# Reading a nanobody interface through its substitutions

The target was a glutaredoxin domain-containing protein from Eubacteriales: MMKLYGAPICSTCREVKQLLDDKGIPYEYIDITASTKDLRAFLAMRDSMPIYDAVKAEGRIGIPTFVWEDGSVTLDTDWLSAGGACTDC

The starting binder was a 119-residue nanobody: QWQLVESGGGLVQAGGSLRLSCTASGFISDLLMMGWYRQTAGNEREWVAFIISVGLTDYADSVKGRFTISRDNAKNTVYLQMNSLKPEDTAVYYCAALAEDRGGLYLYWGQGTPVTVSS

This is the structural model for those sequences.
Amino acid sequence: MMKLYGAPICSTCREVKQLLDDKGIPYEYIDITASTKDLRAFLAMRDSMPIYDAVKAEGRIGIPTFVWEDGSVTLDTDWLSAGGACTDC
Amino acid sequence: QWQLVESGGGLVQAGGSLRLSCTASGFISDLLMMGWYRQTAGNEREWVAFIISVGLTDYADSVKGRFTISRDNAKNTVYLQMNSLKPEDTAVYYCAALAEDRGGLYLYWGQGTPVTVSS
Repeated sequence: MMKLYGAPICSTCREVKQLLDDKGIPYEYIDITASTKDLRAFLAMRDSMPIYDAVKAEGRIGIPTFVWEDGSVTLDTDWLSAGGACTDC
Repeated sequence: QWQLVESGGGLVQAGGSLRLSCTASGFISDLLMMGWYRQTAGNEREWVAFIISVGLTDYADSVKGRFTISRDNAKNTVYLQMNSLKPEDTAVYYCAALAEDRGGLYLYWGQGTPVTVSS
């Protein structure tokens, strides 16, 4: 099952959750603001992986983050949305 | 924009203690997380400890039992009490804060405070 790292305060994360629900795509939601374990796990990826270089340069935390069953990590929402997703988080 | 100012770094002998402070430009009760990273020469910054808004804390395995993070909301300050210091704790220590800003979530950094632990 794909993991979605996000936060309730992040509007893009809310839109992504809605799109996943509407399309019937199963996912595990991980709120990085509610748990030290989940924040720690997220920061380990963020601090080590080059896919985060652009969001780091902008000072953003880098959510939503998709972690796939094969362990691959992506940040883009284009595969899910034809439009309407916010990129500000 | 958040500004973070660290203090308390310095030179200490192995087995000694230091207390780092990080004072924020705003109310730290509004922050989602405050914490500490450290960086040795030629390496990426590594996470050390953080405290999230509800008051829960977490630590890197290498510092558990020796370091304690705490906060004083009235002074807008987070502390890192570092005990039983080892030469491998030598690094520049950076304060970090996670805040909502401009419709997004941003990670803000202090300037860094050097810590040297001599054998």

The site combined helix and loop surfaces. Helical target residues T36, L39, R40 and L43 met the nanobody's CDR2 and nearby framework, while CDR3 lay against target loop residues I9, G59, R60, I61 and I63.

All structures and binding effects here were model predictions, and experiments might show otherwise. Numbering is sequential along each chain, without an antibody scheme, and residues belong to the binder unless labelled as the target's. Each mutant was built on and compared with the baseline, the best design up to that point.

## 1. D58→S

D58 in CDR2 rested against target T36 and formed a salt bridge with target R40. From what the model said, serine likely diminished binding greatly. No reliable pose emerged, plausibly because a short, neutral side chain cannot replace the charge pairing with arginine.

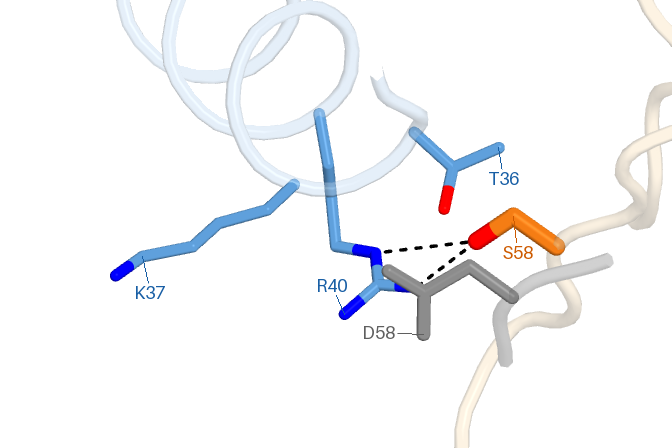
D58→S beside target T36, K37 and R40, with the old side chain gray, the new one orange and target residues blue. Here and below, any dashes link polar atoms that lie close in one sampled model; some don't hold up in repeat predictions, and the text doesn't count them.

## 2. D101→S

D101 in CDR3 had no steady contact with the target. In silico, serine was expected to lower affinity sharply, and the binder could not be placed with confidence. Target contacts did not explain this, although the aspartate may have supported the loop's shape.

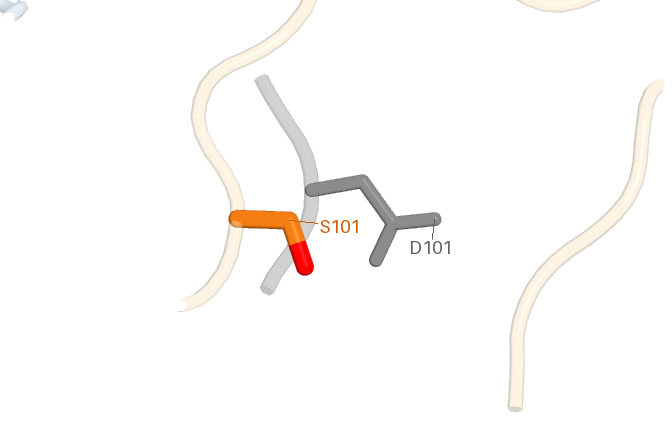
D101→S, with no target residue near enough to draw.

## 3. V54→N and L56→G

In CDR2, V54 lacked a consistent target contact and L56 only grazed target T36. Together, the substitutions appeared to improve predicted binding greatly, and this mutant became the baseline.

N54 hydrogen-bonded to the backbone of target A34, G56 still grazed target T36, and D58 lost its packing against that threonine. The new bond may have helped, as may glycine's backbone freedom, but their contributions could not be separated.

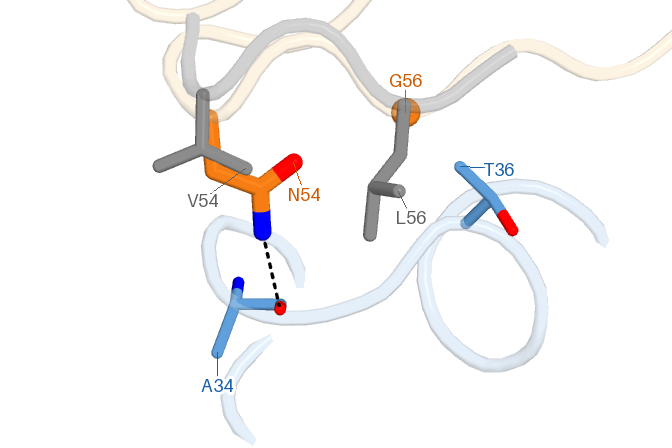
V54→N and L56→G beside target A34 and T36.

## 4. G56→L and A99→G

G56 lightly touched target T36, while A99 in CDR3 had no regular target partner. In the model, the pair likely made a far looser binder than the baseline, with no dependable pose. Restoring leucine may have strained CDR2, or the new glycine may have made CDR3 too flexible.

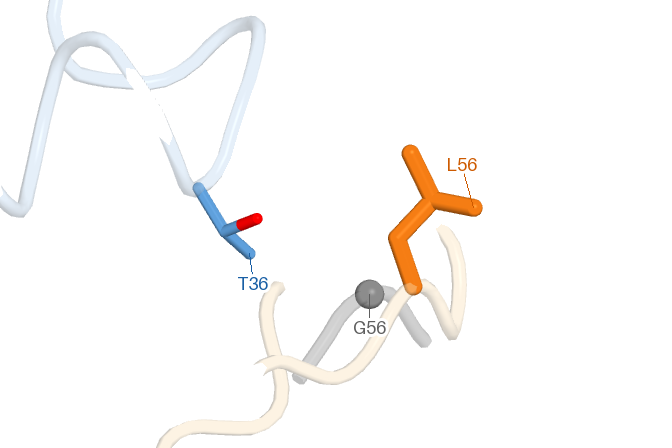
G56→L beside target T36.

## 5. I52→R

I52 in CDR2 lay against target S35 and T36. With arginine there, the nanobody was predicted to bind far less tightly. Its placement was uncertain, but a long, charged side chain probably fitted poorly where compact isoleucine had met the start of the target helix.

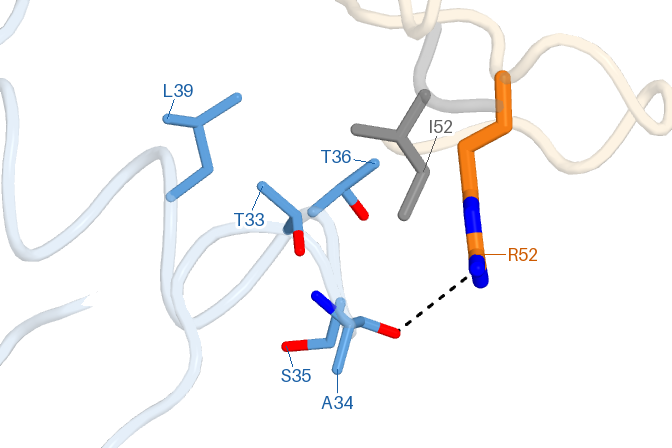
I52→R among target T33, A34, S35, T36 and L39.

## 6. L105→F and Y106→D

In CDR3, L105 contacted target I9 and I61 and shared a backbone hydrogen bond with the latter. Y106 covered target G59 and R60. The model flagged a possible large affinity loss and gave no trustworthy pose. Phenylalanine may have crowded the target isoleucines, or aspartate may have removed needed aromatic surface.

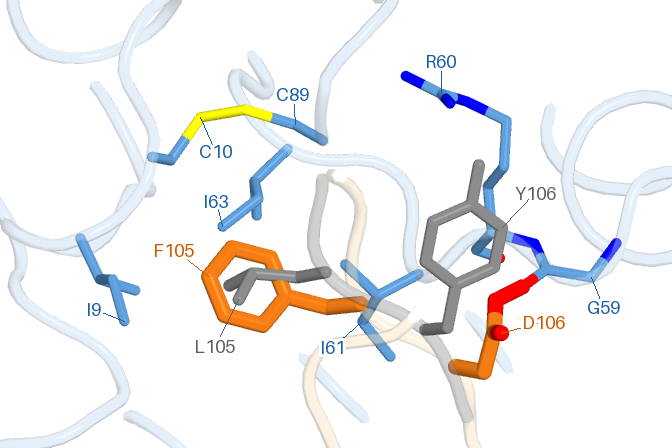
L105→F and Y106→D near target I9, G59, R60, I61 and I63.

## 7. N54→V and L98→W

N54 bonded to the backbone of target A34, and L98 in CDR3 leaned on target I61. According to the model, these substitutions likely weakened binding severely, leaving the pose unresolved. Valine cannot make a side-chain hydrogen bond and tryptophan is much bulkier than leucine, so either could have been responsible.

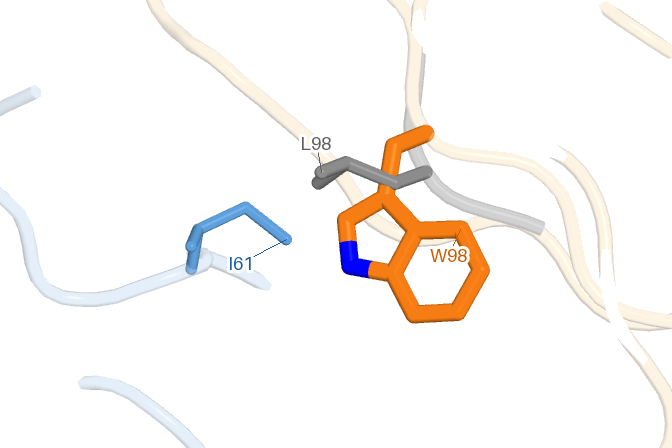
L98→W beside target I61.

## 8. L105→Q and L107→D

L105 nestled against target I9 and I61, and the backbones of L105 and L107 bonded to those of target I61 and G59, respectively. In silico, the pair was expected to reduce affinity steeply. No convincing complex resulted. Although both new residues could still form backbone bonds, their polar side chains probably suited this hydrophobic patch poorly.

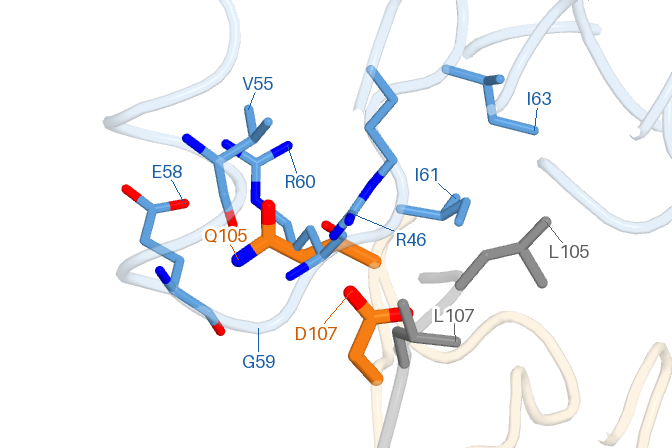
L105→Q and L107→D laid onto the baseline pose, near target R46, G59, R60, I61 and I63.

## 9. L98→Q

L98 made a hydrophobic contact with target I61. Glutamine appeared to impair modelled binding heavily, and the binder's position was left in doubt. Since the two side chains are similar in size, the likely cost was placing an amide against a surface that offered it no hydrogen bonds.

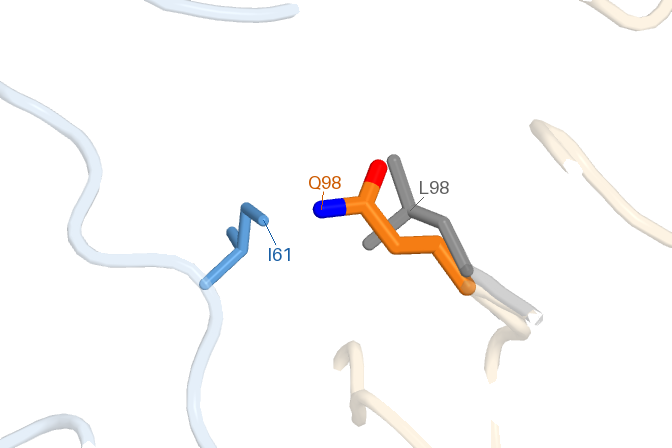
L98→Q laid onto the baseline pose, beside target I61.

## 10. N54→Q

The amide of N54 reached the backbone of target A34. By prediction, glutamine likely made a looser binder than the baseline. Q54 only brushed target T33 and A34, and the hydrogen bond was gone. One extra methylene seemingly moved the same chemical group out of position.

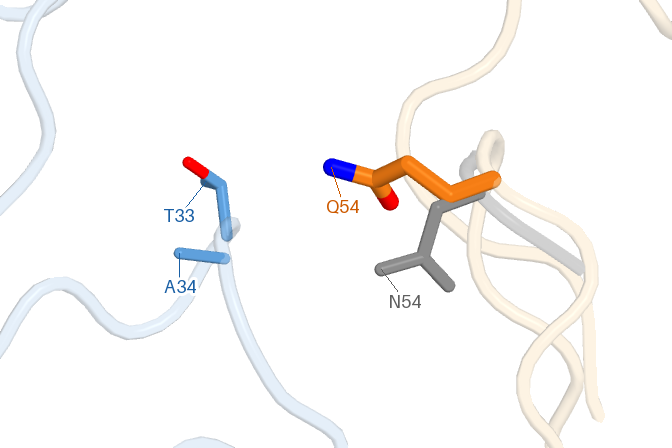
N54→Q beside target T33 and A34.

## 11. G103→W and Y106→E

G103 in CDR3 just reached target S11, while Y106 rested on target G59 and R60. After both substitutions, the nanobody was expected to bind much less tightly. The model settled on no clear pose. Added bulk at 103 and loss of the ring at 106 were both plausible causes.

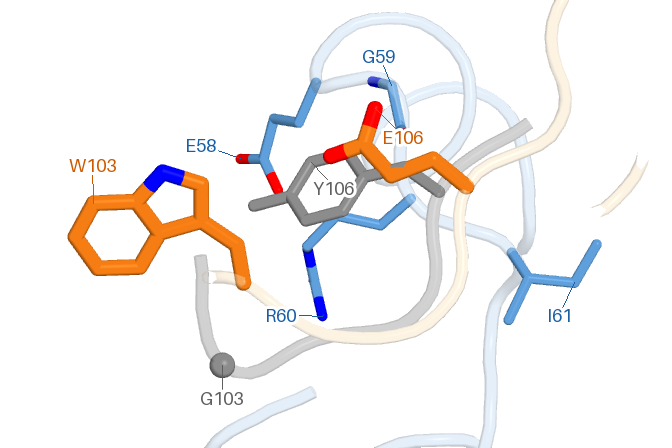
G103→W and Y106→E with target E58, G59, R60 and I61.

## 12. L98→M and Y106→T

L98 adjoined target I61, and Y106 lay along target G59 and R60. The prediction flagged a possible large drop in affinity. M98 kept the contact with target I61, whereas T106 only skimmed target G59, R60 and I61. This suggested a cost from losing the ring, though methionine may also have contributed.

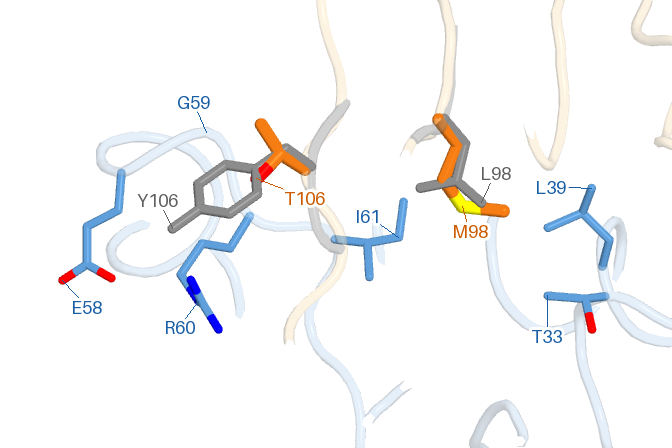
L98→M and Y106→T near target T33, L39, G59, R60 and I61.

## 13. G56→L and T57→L

These CDR2 neighbours each made only glancing contact with target T36. From the model's output, two leucines likely diminished binding greatly, with no credible pose. Leucine at 56 had also accompanied the loss in mutant 4, suggesting a preference for glycine, but neither mutant changed it alone.

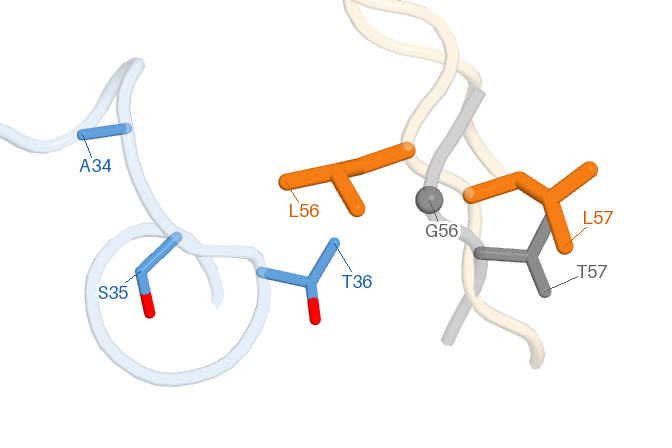
G56→L and T57→L beside target A34, S35 and T36.

## 14. Y106→D

Y106, which lay over target G59 and R60, was here replaced alone. In silico, aspartate was expected to lower affinity drastically, and no secure pose was found. An acid might seem a natural partner for target R60, but the ring's broad surface probably mattered more. This substitution could have accounted for mutant 6, leaving the effect of L105→F unknown.

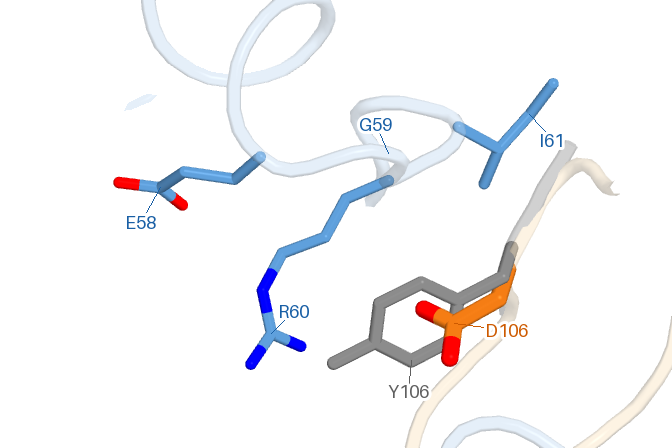
Y106→D beside target E58, G59, R60 and I61.

## 15. F50→E

F50 in CDR2 sat against target T36, L39, R40 and L43. Glutamate appeared to damage predicted binding severely, and the complex could not be modelled reliably. Exchanging an aromatic ring for a charge beside two target leucines probably cost more than any attraction to target R40 could repay.

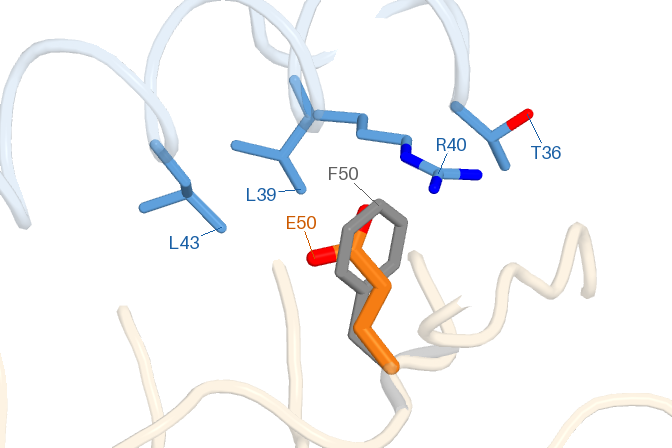
F50→E laid onto the baseline pose, among target T36, L39, R40 and L43.

## 16. L32→P

L32 in CDR1 contacted target T33. In the model, proline likely made a tighter binder, and it joined N54 and G56 in the new baseline.

P32 kept the contact with target T33 and added one with target I9. Elsewhere, G103 gained a backbone-to-backbone hydrogen bond with target S11. Proline restricts its own backbone, which may have steadied CDR1 and let CDR3 settle against the target.

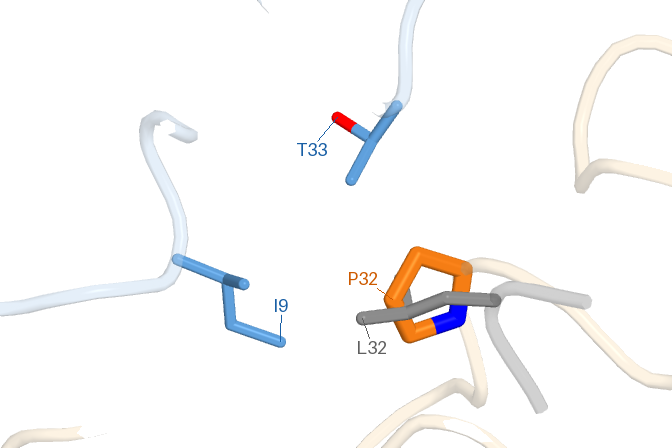
L32→P beside target I9 and T33.

## 17. G103→Y

G103 now used its backbone to hydrogen-bond with target S11. Following the change to tyrosine, the nanobody was predicted to bind far less tightly. Y103 lost that bonding and made only marginal contact with target R60. The close approach to the serine probably depended on glycine's small size or backbone flexibility.

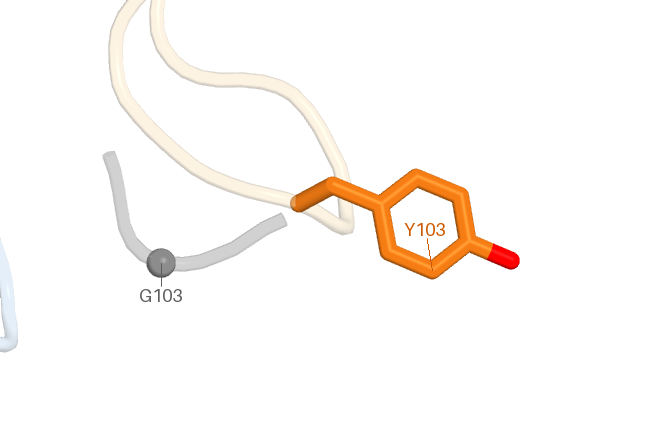
G103→Y with the baseline binder laid onto the new pose and no target residue near enough to draw.

## What the predictions favored

The best design was mutant 16, carrying L32→P, V54→N and L56→G. It had a confidently modelled interface and was predicted to bind far better than the start.

Its sequence was: QWQLVESGGGLVQAGGSLRLSCTASGFISDLPMMGWYRQTAGNEREWVAFIISNGGTDYADSVKGRFTISRDNAKNTVYLQMNSLKPEDTAVYYCAALAEDRGGLYLYWGQGTPVTVSS

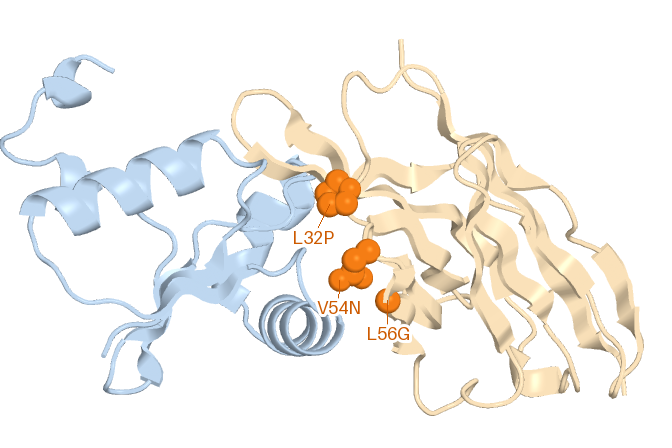
The final complex, with the target pale blue, the binder pale orange and side chains that differ from the start as orange spheres.

Along the target helix, the predictions favored aromatic F50 and compact, hydrophobic I52, with acidic D58 paired to target R40. W47, Y59 and D61 also engaged that arginine, though they were never varied. Nearby, the preferred combination was a short amide at 54, reaching the backbone of target A34, with glycine at 56.

Against the target loops, they favored leucines at 98, 105 and 107 around target I61, backbone bonds to target G59 and I61, and a tyrosine ring at 106. Proline suited position 32 beside target I9 and T33, and glycine suited 103 beside target S11. Support for 56, 105 and 107 was less direct, because they changed only in pairs.

The predictions argued against putting polar or charged side chains at the packing positions, lengthening the amide at 54, adding bulk at 103, or removing the acid at 58. They also favored keeping D101, a reminder that a residue with no steady target contact may still be costly to replace.